Fitting a minibinder to a BLUF protein

The binder covers a surface formed by a helix, a neighbouring strand and the loops around them, where hydrophobic side chains lie among charged ones. This surface belongs to a BLUF (sensor of blue light using FAD) protein from Erythrobacteraceae. Nothing here has been assayed; all structures and effects on binding are a model's predictions.

Target sequence: MEQVLYSSIARKGLGSDEVFTIIQTASRLNPQRDITCFLIFRDGRFLQLVEGPGHELDRLIDDLLGDPRHHSLEVLERTQIDARSFPNWRMKRVSRSTGQSALDEIREGLSSNPSGEAVMDAIDEFLETTAA

Starting binder, 68 residues: QDEYVYVYIENGYIFLKIDEDGGPIQMDLDDAKEFLEELEKGQGKNTSKVYKQAIKKLKEAIKELESQ

A model of the two together, with the target as the first chain:
């Protein structure tokens, strides 16, 4: 079981409906691949955490690298985990303002992950470097 | 026959999906309100029936969840 945090940049001029369609494609496939995840879209940038079997995450990343609707995909953290941090999140979209309850849920879910502090630091850095 | 967007509420979350077996996007109430603001800001640039249905149905689901 692996957990991967990655970011990417949406193609310039991509509309909100197109962003929604990108998220929907992942959401359709995730249950079939045993993947749980959350996503933040902010200031034209995606930040996503995905959890699942390593080979399914590799396939997902390969699919994402070939998707022309975004670019500059960057893996920020990749960790082996014993249990999912977010077992009930098939494709949770987290608000761009990231209200206190959403961040608290993410922080609490990561608290049992050996690399959870590093993952949360990367999330905090993403939030600091993108406009609300 | 003219329905492209499906929205439902389950366990305090709003789920929204578009047409053609798109997967549902899971949002809590606050996330859904912010997503609605994003869609409404883009409305002048996108006049598709799918976009208009998404706004309408998301508004209805937010209102329903708030009443619970």
């Amino acid at each position: 079981m692996e957990q991967v945090l990655y970011s990417s940049i949406a193609r310039k001029g991509l509309g909100s409906d197109e962003v929604f369609t990108i998220i929907q494609t992942a959401s359709r496939l995730n249950p079939q691949r045993d993947i749980t995840c959350f996503l933040i879209f902010r200031d034209g940038r995606f930040l996503q955490l995905v959890e699942g079997p390593g080979h399914e995450l590799d396939r997902l990343i390969d699919d994402l690298l070939g998707d022309p609707r975004h670019h500059s995909l960057e893996v920020l953290e990749r960790t082996q985990i014993d249990a999912r941090s977010f077992p009930n999140w098939r494709m949770k979209r987290v608000s761009r303002s990231t209200g206190q309850s959403a961040l608290d849920e993410i922080r609490e879910g990561l608290s049992s992950n050996p690399s959870g502090e590093a993952v949360m630091d990367a999330i905090d850095e993403f939030l600091e470097t993108t406009a609300a | 026959q003219d329905e492209y967007v499906y929205v439902y509420i389950e366990n305090g979350y709003i789920f929204l999906k578009i047409d053609e077996d798109g997967g549902p996007i899971q949002m809590d109430l606050d996330d859904a309100k912010e997503f609605l603001e994003e869609l409404e800001k883009g409305q002048g640039k996108n006049t598709s029936k799918v976009y208009k249905q998404a706004i309408k149905k998301l508004k209805e689901a937010i209102k329903e969840l708030e009443s619970q």

Each variant is made from, and compared with, the parent sequence, meaning the best design up to that point.

1. E34R, in the binder's first helix, is predicted to bind worse. Glu34 forms a salt bridge with target Arg96 and hydrogen bonds to the backbone of that residue and Ser97. Arginine probably brings repulsion to this basic site, although the variant cannot be placed reliably enough to tell.

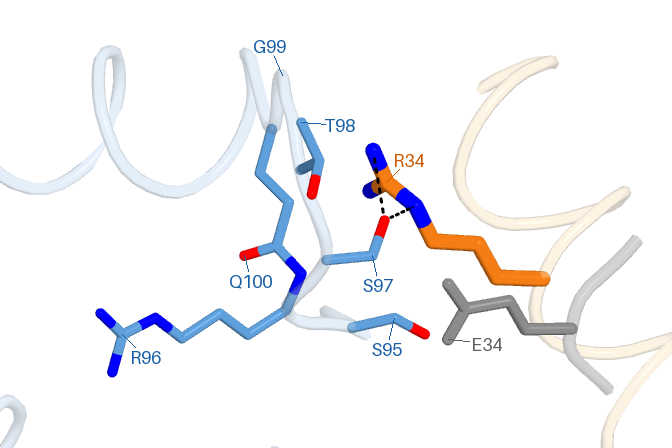
E34R beside target Ser95, Arg96 and Ser97, with the old side chain gray, the new one orange and target residues blue. Throughout, dashed lines are the polar contacts of just the one model drawn; a bond that most other predictions lack is treated as absent in the text.

2. Y13K with I25V is predicted to bind better, and both mutations are kept. On the second strand, Tyr13 rests against target Lys92, whereas Lys13 reaches target Glu105 for a salt bridge, despite the like charge nearby. On the third strand, the smaller Val25 keeps target Ile23 and exchanges Phe20, Gln24 and Arg93 for Met91. Binder Asp19 also pairs with target Arg28, and binder Gly23 gains a backbone hydrogen bond to target Ser27. Either mutation could be responsible.

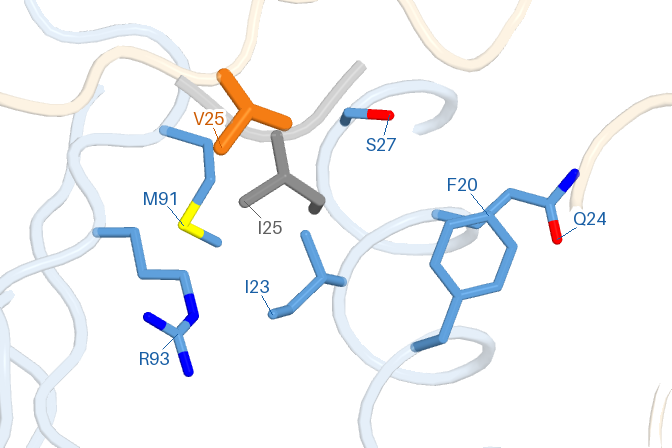
I25V among target Phe20, Ile23, Met91 and Arg93.

3. The combination Q26M, D28N, E38H and A54P is predicted to bind much worse, and its position on the target is uncertain. Histidine is a poor substitute for Glu38 in salt bridges to target Arg93 and Arg96. Proline may also distort the second helix where Ala54 meets target Phe20.

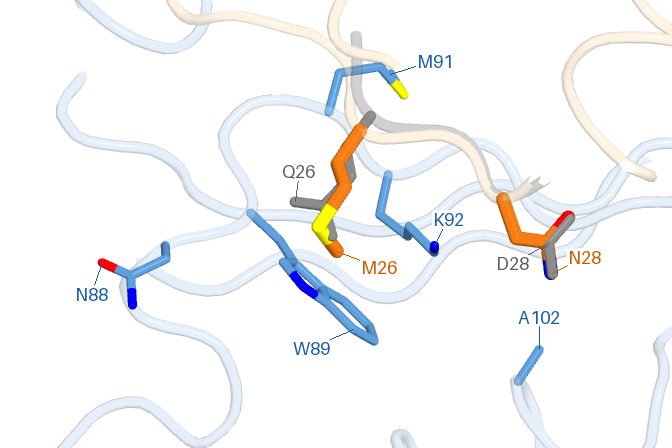
Q26M and D28N, laid onto the parent's pose, near target Trp89, Met91 and Lys92.

4. With F35D and Y51F, the design is predicted to bind worse. Phe35, in the first helix, lies against target Phe20, Ile23 and Arg93. Aspartate makes a salt bridge to the arginine but gives up both hydrophobic partners, plausibly a poor exchange. In the second helix, Phe51 retains contact with target Phe20 and adds Asp17.

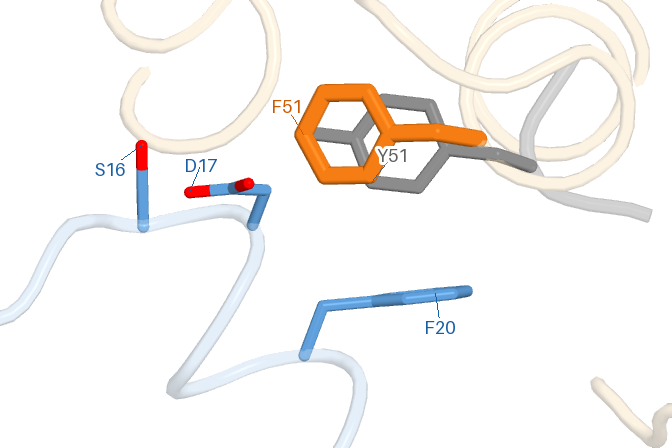
Y51F beside target Ser16, Asp17 and Phe20.

5. K45R leaves predicted binding about the same, and the parent sequence stands. Lys45, in the first helix, already touches target Asp17, and arginine adds a salt bridge. Competition from water may leave such a pair little net value.

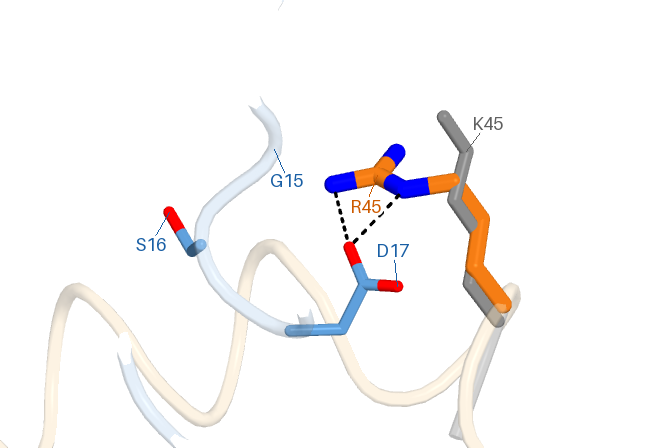
K45R near target Gly15, Ser16 and Asp17.

6. The loop mutation G23A is predicted to bind much worse. Alanine preserves the backbone bond to target Ser27 and adds packing against Ser27, Pro31 and Arg90, while binder Asp19 loses its packing against target Arg28. These contacts do not account for so large a decline.

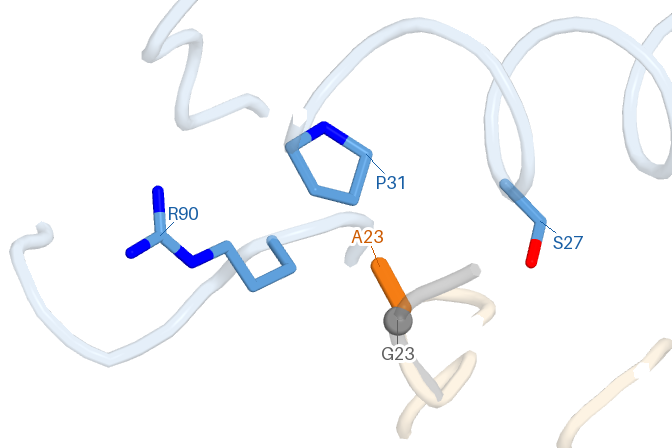
G23A beside target Ser27, Pro31 and Arg90.

7. A variant carrying V7A, Q26N, K45R and K63E is predicted to bind better and becomes the parent sequence. Asn26 keeps the third strand's backbone hydrogen bonds to target Met91 and Arg93, and this shorter residue adds a hydrogen bond to target Lys92. Arg45 still touches target Asp17, while binder positions 7 and 63 make no lasting contact. Binder Ile18 and Asp30 gain hydrogen bonds to target Gln24 and Ser95, respectively. Asn26 is a plausible contributor, but its effect is not isolated.

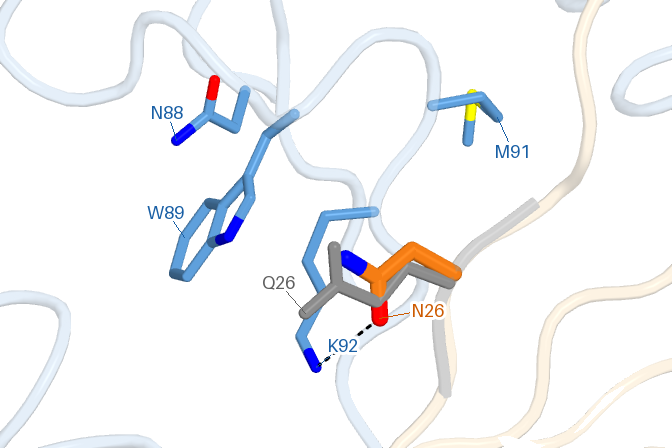
Q26N near target Trp89, Met91 and Lys92.

8. Predicted binding is essentially unchanged by E34D, which is not adopted. The shorter acid loses the salt bridge and backbone hydrogen bond to target Arg96, but still touches it and bonds to target Ser95. Taken with variant 1, this suggests that a compatible charge matters more than the exact bridge.

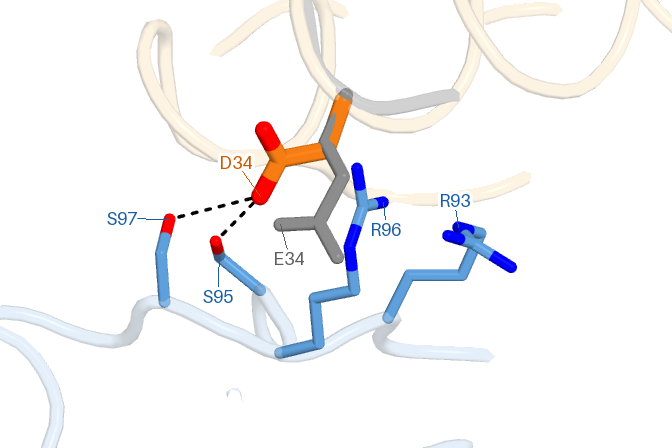
E34D beside target Ser95, Arg96 and Ser97.

9. N26Y is predicted to bind worse. The backbone pairing survives and the ring reaches target Trp89, but the hydrogen bond to target Lys92 disappears. That lysine also changes its salt-bridge partner from binder Asp28 to Asp31. A small polar group seems to suit the site better than extra aromatic surface.

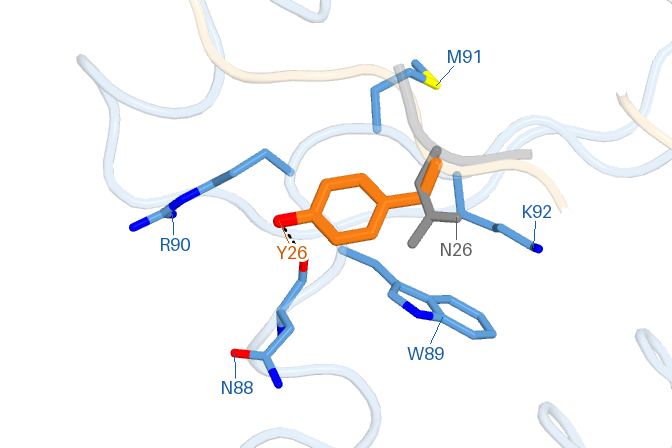
N26Y near target Trp89, Met91 and Lys92.

10. Together, E38Q and Y51F give a design predicted to bind worse. In the first helix, Gln38 replaces salt bridges to target Arg93 and Arg96 with a hydrogen bond to Arg93. Phe51 touches target Asp17 and Phe20 just as tyrosine does, so the lost charge is the likelier cause, though the missing hydroxyl may contribute.

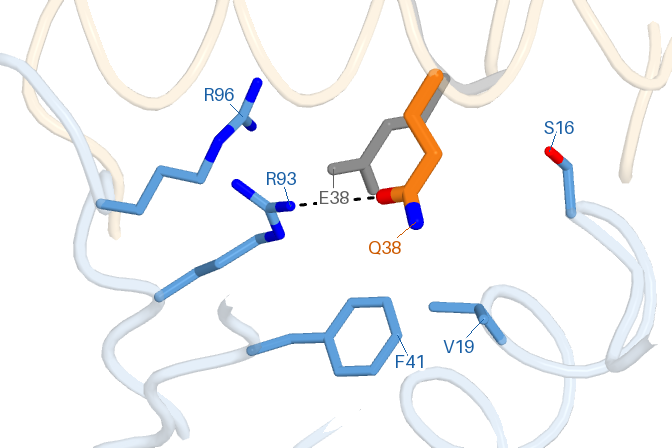
E38Q among target Ser16, Arg93 and Arg96.

11. The pair P24Y and V25I is predicted to bind much worse. Tyr24 only grazes target Arg90 and Met91, while Ile25 gains target Ser27 and loses Arg93. Binder Ile18 also loses its contact with target Ile23 and its hydrogen bond to Gln24. Removing proline's rigidity or adding bulk beside it may unsettle the loop.

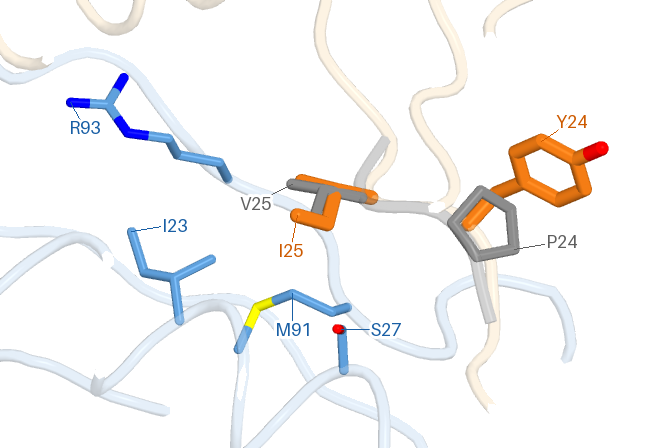
V25I and P24Y near target Ile23, Ser27, Met91 and Arg93.

12. With K13Y, D21V, D31Y and Y51D, the variant is predicted to bind much worse. No dependable pose emerges, so the parent's contacts offer the only clues. Tyr13 cannot form the salt bridge to target Glu105, Tyr31 puts a large ring where aspartate bonds to the backbone of target Ser95, and Asp51 brings like charge toward target Asp17. Binder Asp21 has little contact to lose.

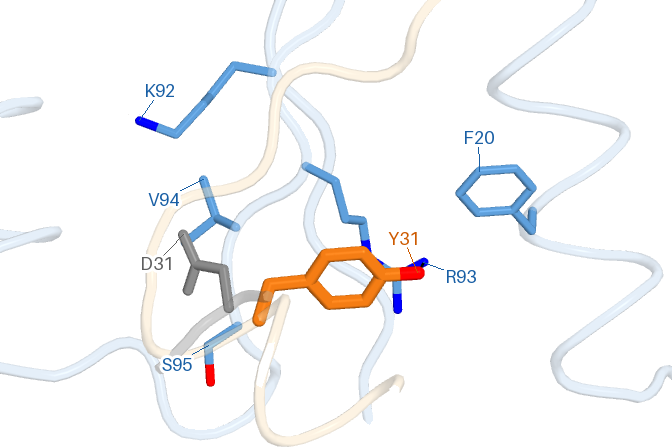
D31Y beside target Lys92, Arg93, Val94 and Ser95.

13. G23A, made on the current parent sequence, is predicted to bind better and is carried forward. Alanine retains the backbone bond to target Ser27 and adds contact with target Arg90, with no loss elsewhere. The same mutation fares badly in variant 6, and the two backgrounds differ only by the mutations of variant 7. These may seat the loop so that a methyl group fits, although the contacts do not show how.

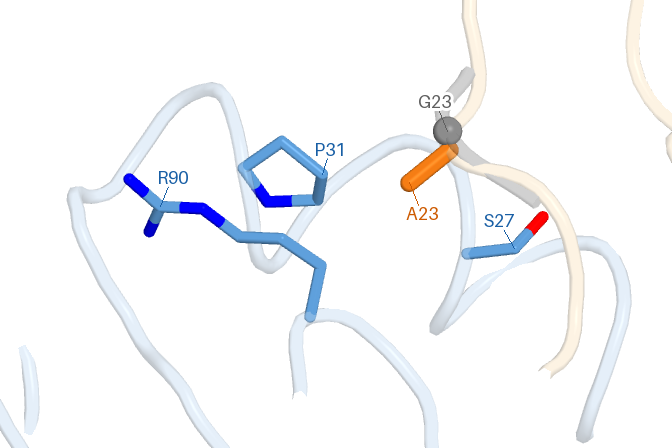
G23A beside target Ser27, Pro31 and Arg90.

14. The set I18F, D21N, V25Q and L39I is predicted to bind worse. In the loop, Phe18 loses target Ile23 and the backbone bond to Gln24. Gln25 hydrogen-bonds to the backbone of target Met91 and Arg93 instead of packing there, perhaps competing with binder Asn26, which loses its pairing with Met91. Binder Lys13 also loses its salt bridge. Asn21 has no steady partner, and Ile39 still meets target Phe20.

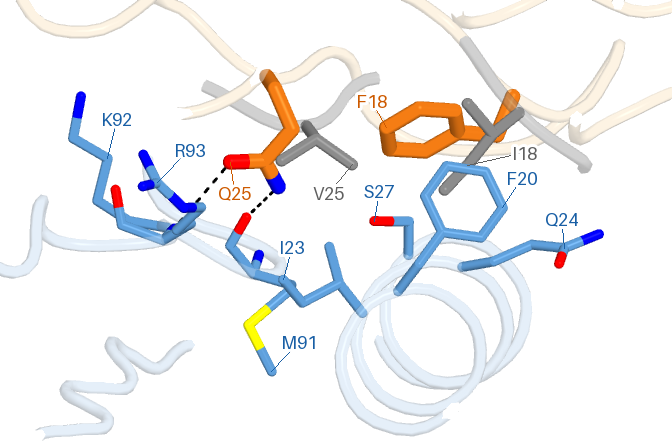
V25Q and I18F among target Phe20, Ile23, Gln24, Met91 and Arg93.

15. Combining K13R, I18V, E38N and Y51K yields a variant predicted to bind much worse. Arg13 preserves the bridge to target Glu105, but Val18 no longer reaches target Ile23, and Asn38 forfeits the bridge to target Arg93. Lys51 pairs with target Asp17 as binder Arg45 leaves it, so the new bridge may offer little compensation.

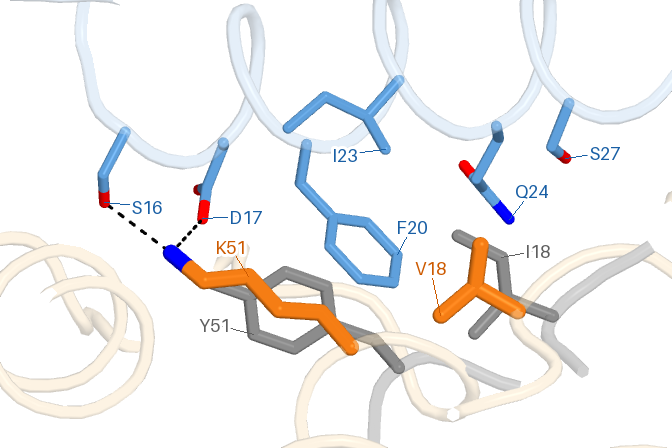
I18V and Y51K near target Asp17, Phe20, Ile23 and Gln24.

16. The variant with A23V, E37R, L39I and A54S is predicted to bind much worse, and the binder shifts on the target. Val23 loses the backbone pairing with target Ser27, and binder Asp19 parts from target Arg28, suggesting that a branched side chain crowds the loop. Arg37 loses glutamate's bridge to target Arg96, while Ile39 leaves target Phe20 and Ser54 only brushes it. Any of these could contribute.

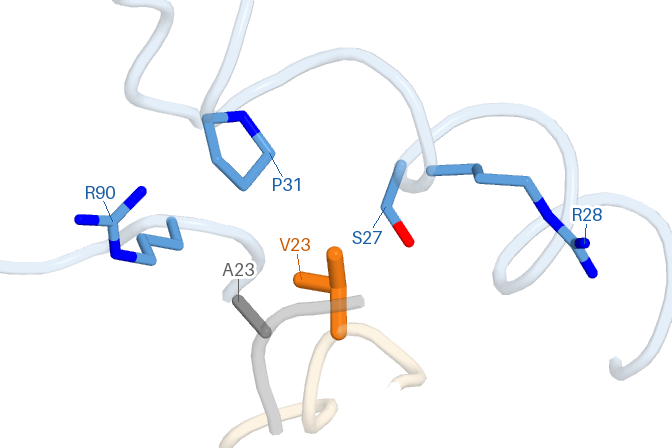
A23V beside target Ser27, Arg28, Pro31 and Arg90.

17. E34Q, F35N, E37D and A54M together are predicted to bind much worse, with no trustworthy placement. The mutations neutralize one acid facing target Arg96, shorten another, remove the ring lying against target Ile23 and Arg93, and add bulk beside target Phe20. Their effects cannot be separated.

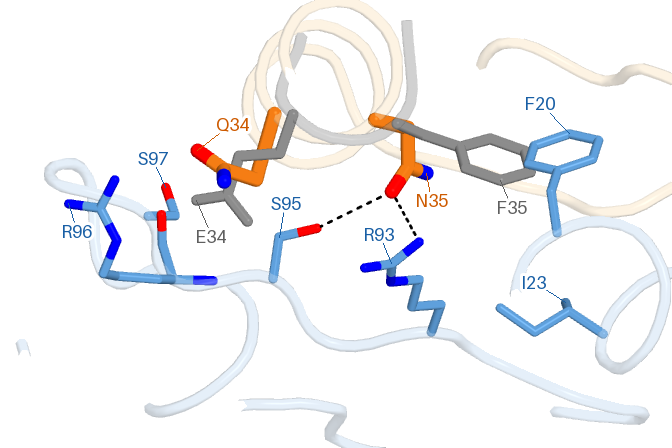
E34Q and F35N near target Ile23, Arg93, Ser95 and Arg96.

18. With I18T, N26I, D30E and L39I, the design is predicted to bind worse. Thr18 loses target Ile23, and Ile26, like tyrosine before it, gains target Trp89 but lacks the hydrogen bond to Lys92. Glu30 bonds to target Ser97 and Ile39 stays against target Phe20, while binder Glu37 loses its bridge to target Arg96. The new contacts apparently do not repay the losses.

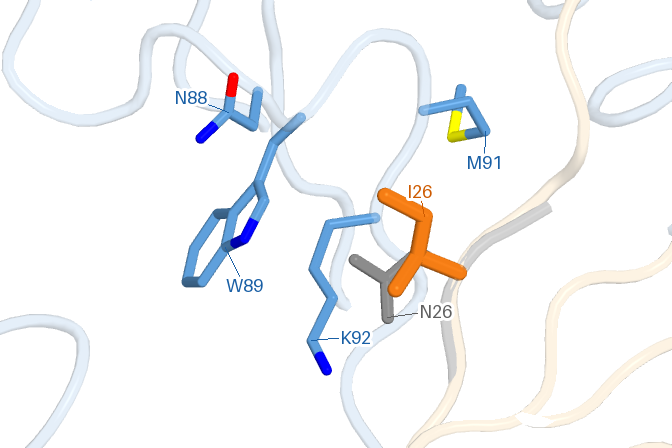
N26I near target Trp89, Met91 and Lys92.

The best design is variant 13, which carries V7A, Y13K, G23A, I25V, Q26N, K45R and K63E. It has a confidently modelled interface and is predicted to bind much better than the starting binder.

Final sequence: QDEYVYAYIENGKIFLKIDEDGAPVNMDLDDAKEFLEELEKGQGRNTSKVYKQAIKKLKEAIEELESQ

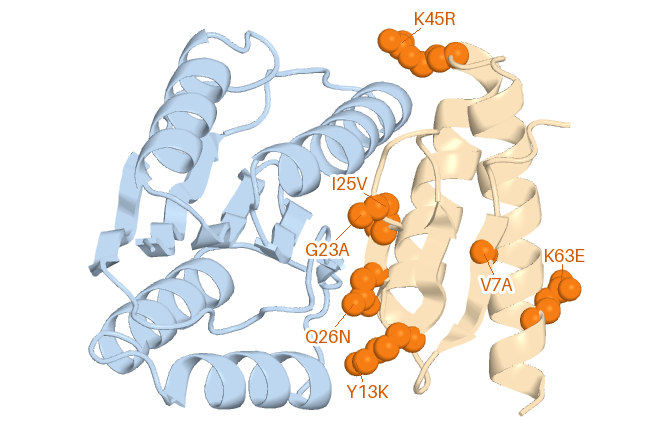
The final complex, with the target pale blue, the binder pale orange and side chains that differ from the start as orange spheres.

The predictions favor a binder whose third strand pairs with the backbone of target Met91 and Arg93, with a compact valine at binder position 25 and an asparagine at 26 that can hydrogen-bond to target Lys92. They also favor hydrophobic cover for target Phe20 and Ile23, supplied by binder Ile18, Phe35, Leu39, Val50, Tyr51 and Ala54. At binder position 23, alanine helps in the final background but is not a safe choice in every sequence.

Around this core, the favored charges complement the target's. Binder acids at 31, 34, 37 and 38 face target Arg93 and Arg96, while binder Asp19, Asp28, Lys13 and Arg45 pair with target Arg28, Lys92, Glu105 and Asp17, respectively. Single mutations argue against arginine at binder position 34 and tyrosine at 26. Less directly, combined mutations argue against neutralizing Glu38, replacing Ile18, making Phe35 polar or adding bulk at positions 23 to 25 of the final binder.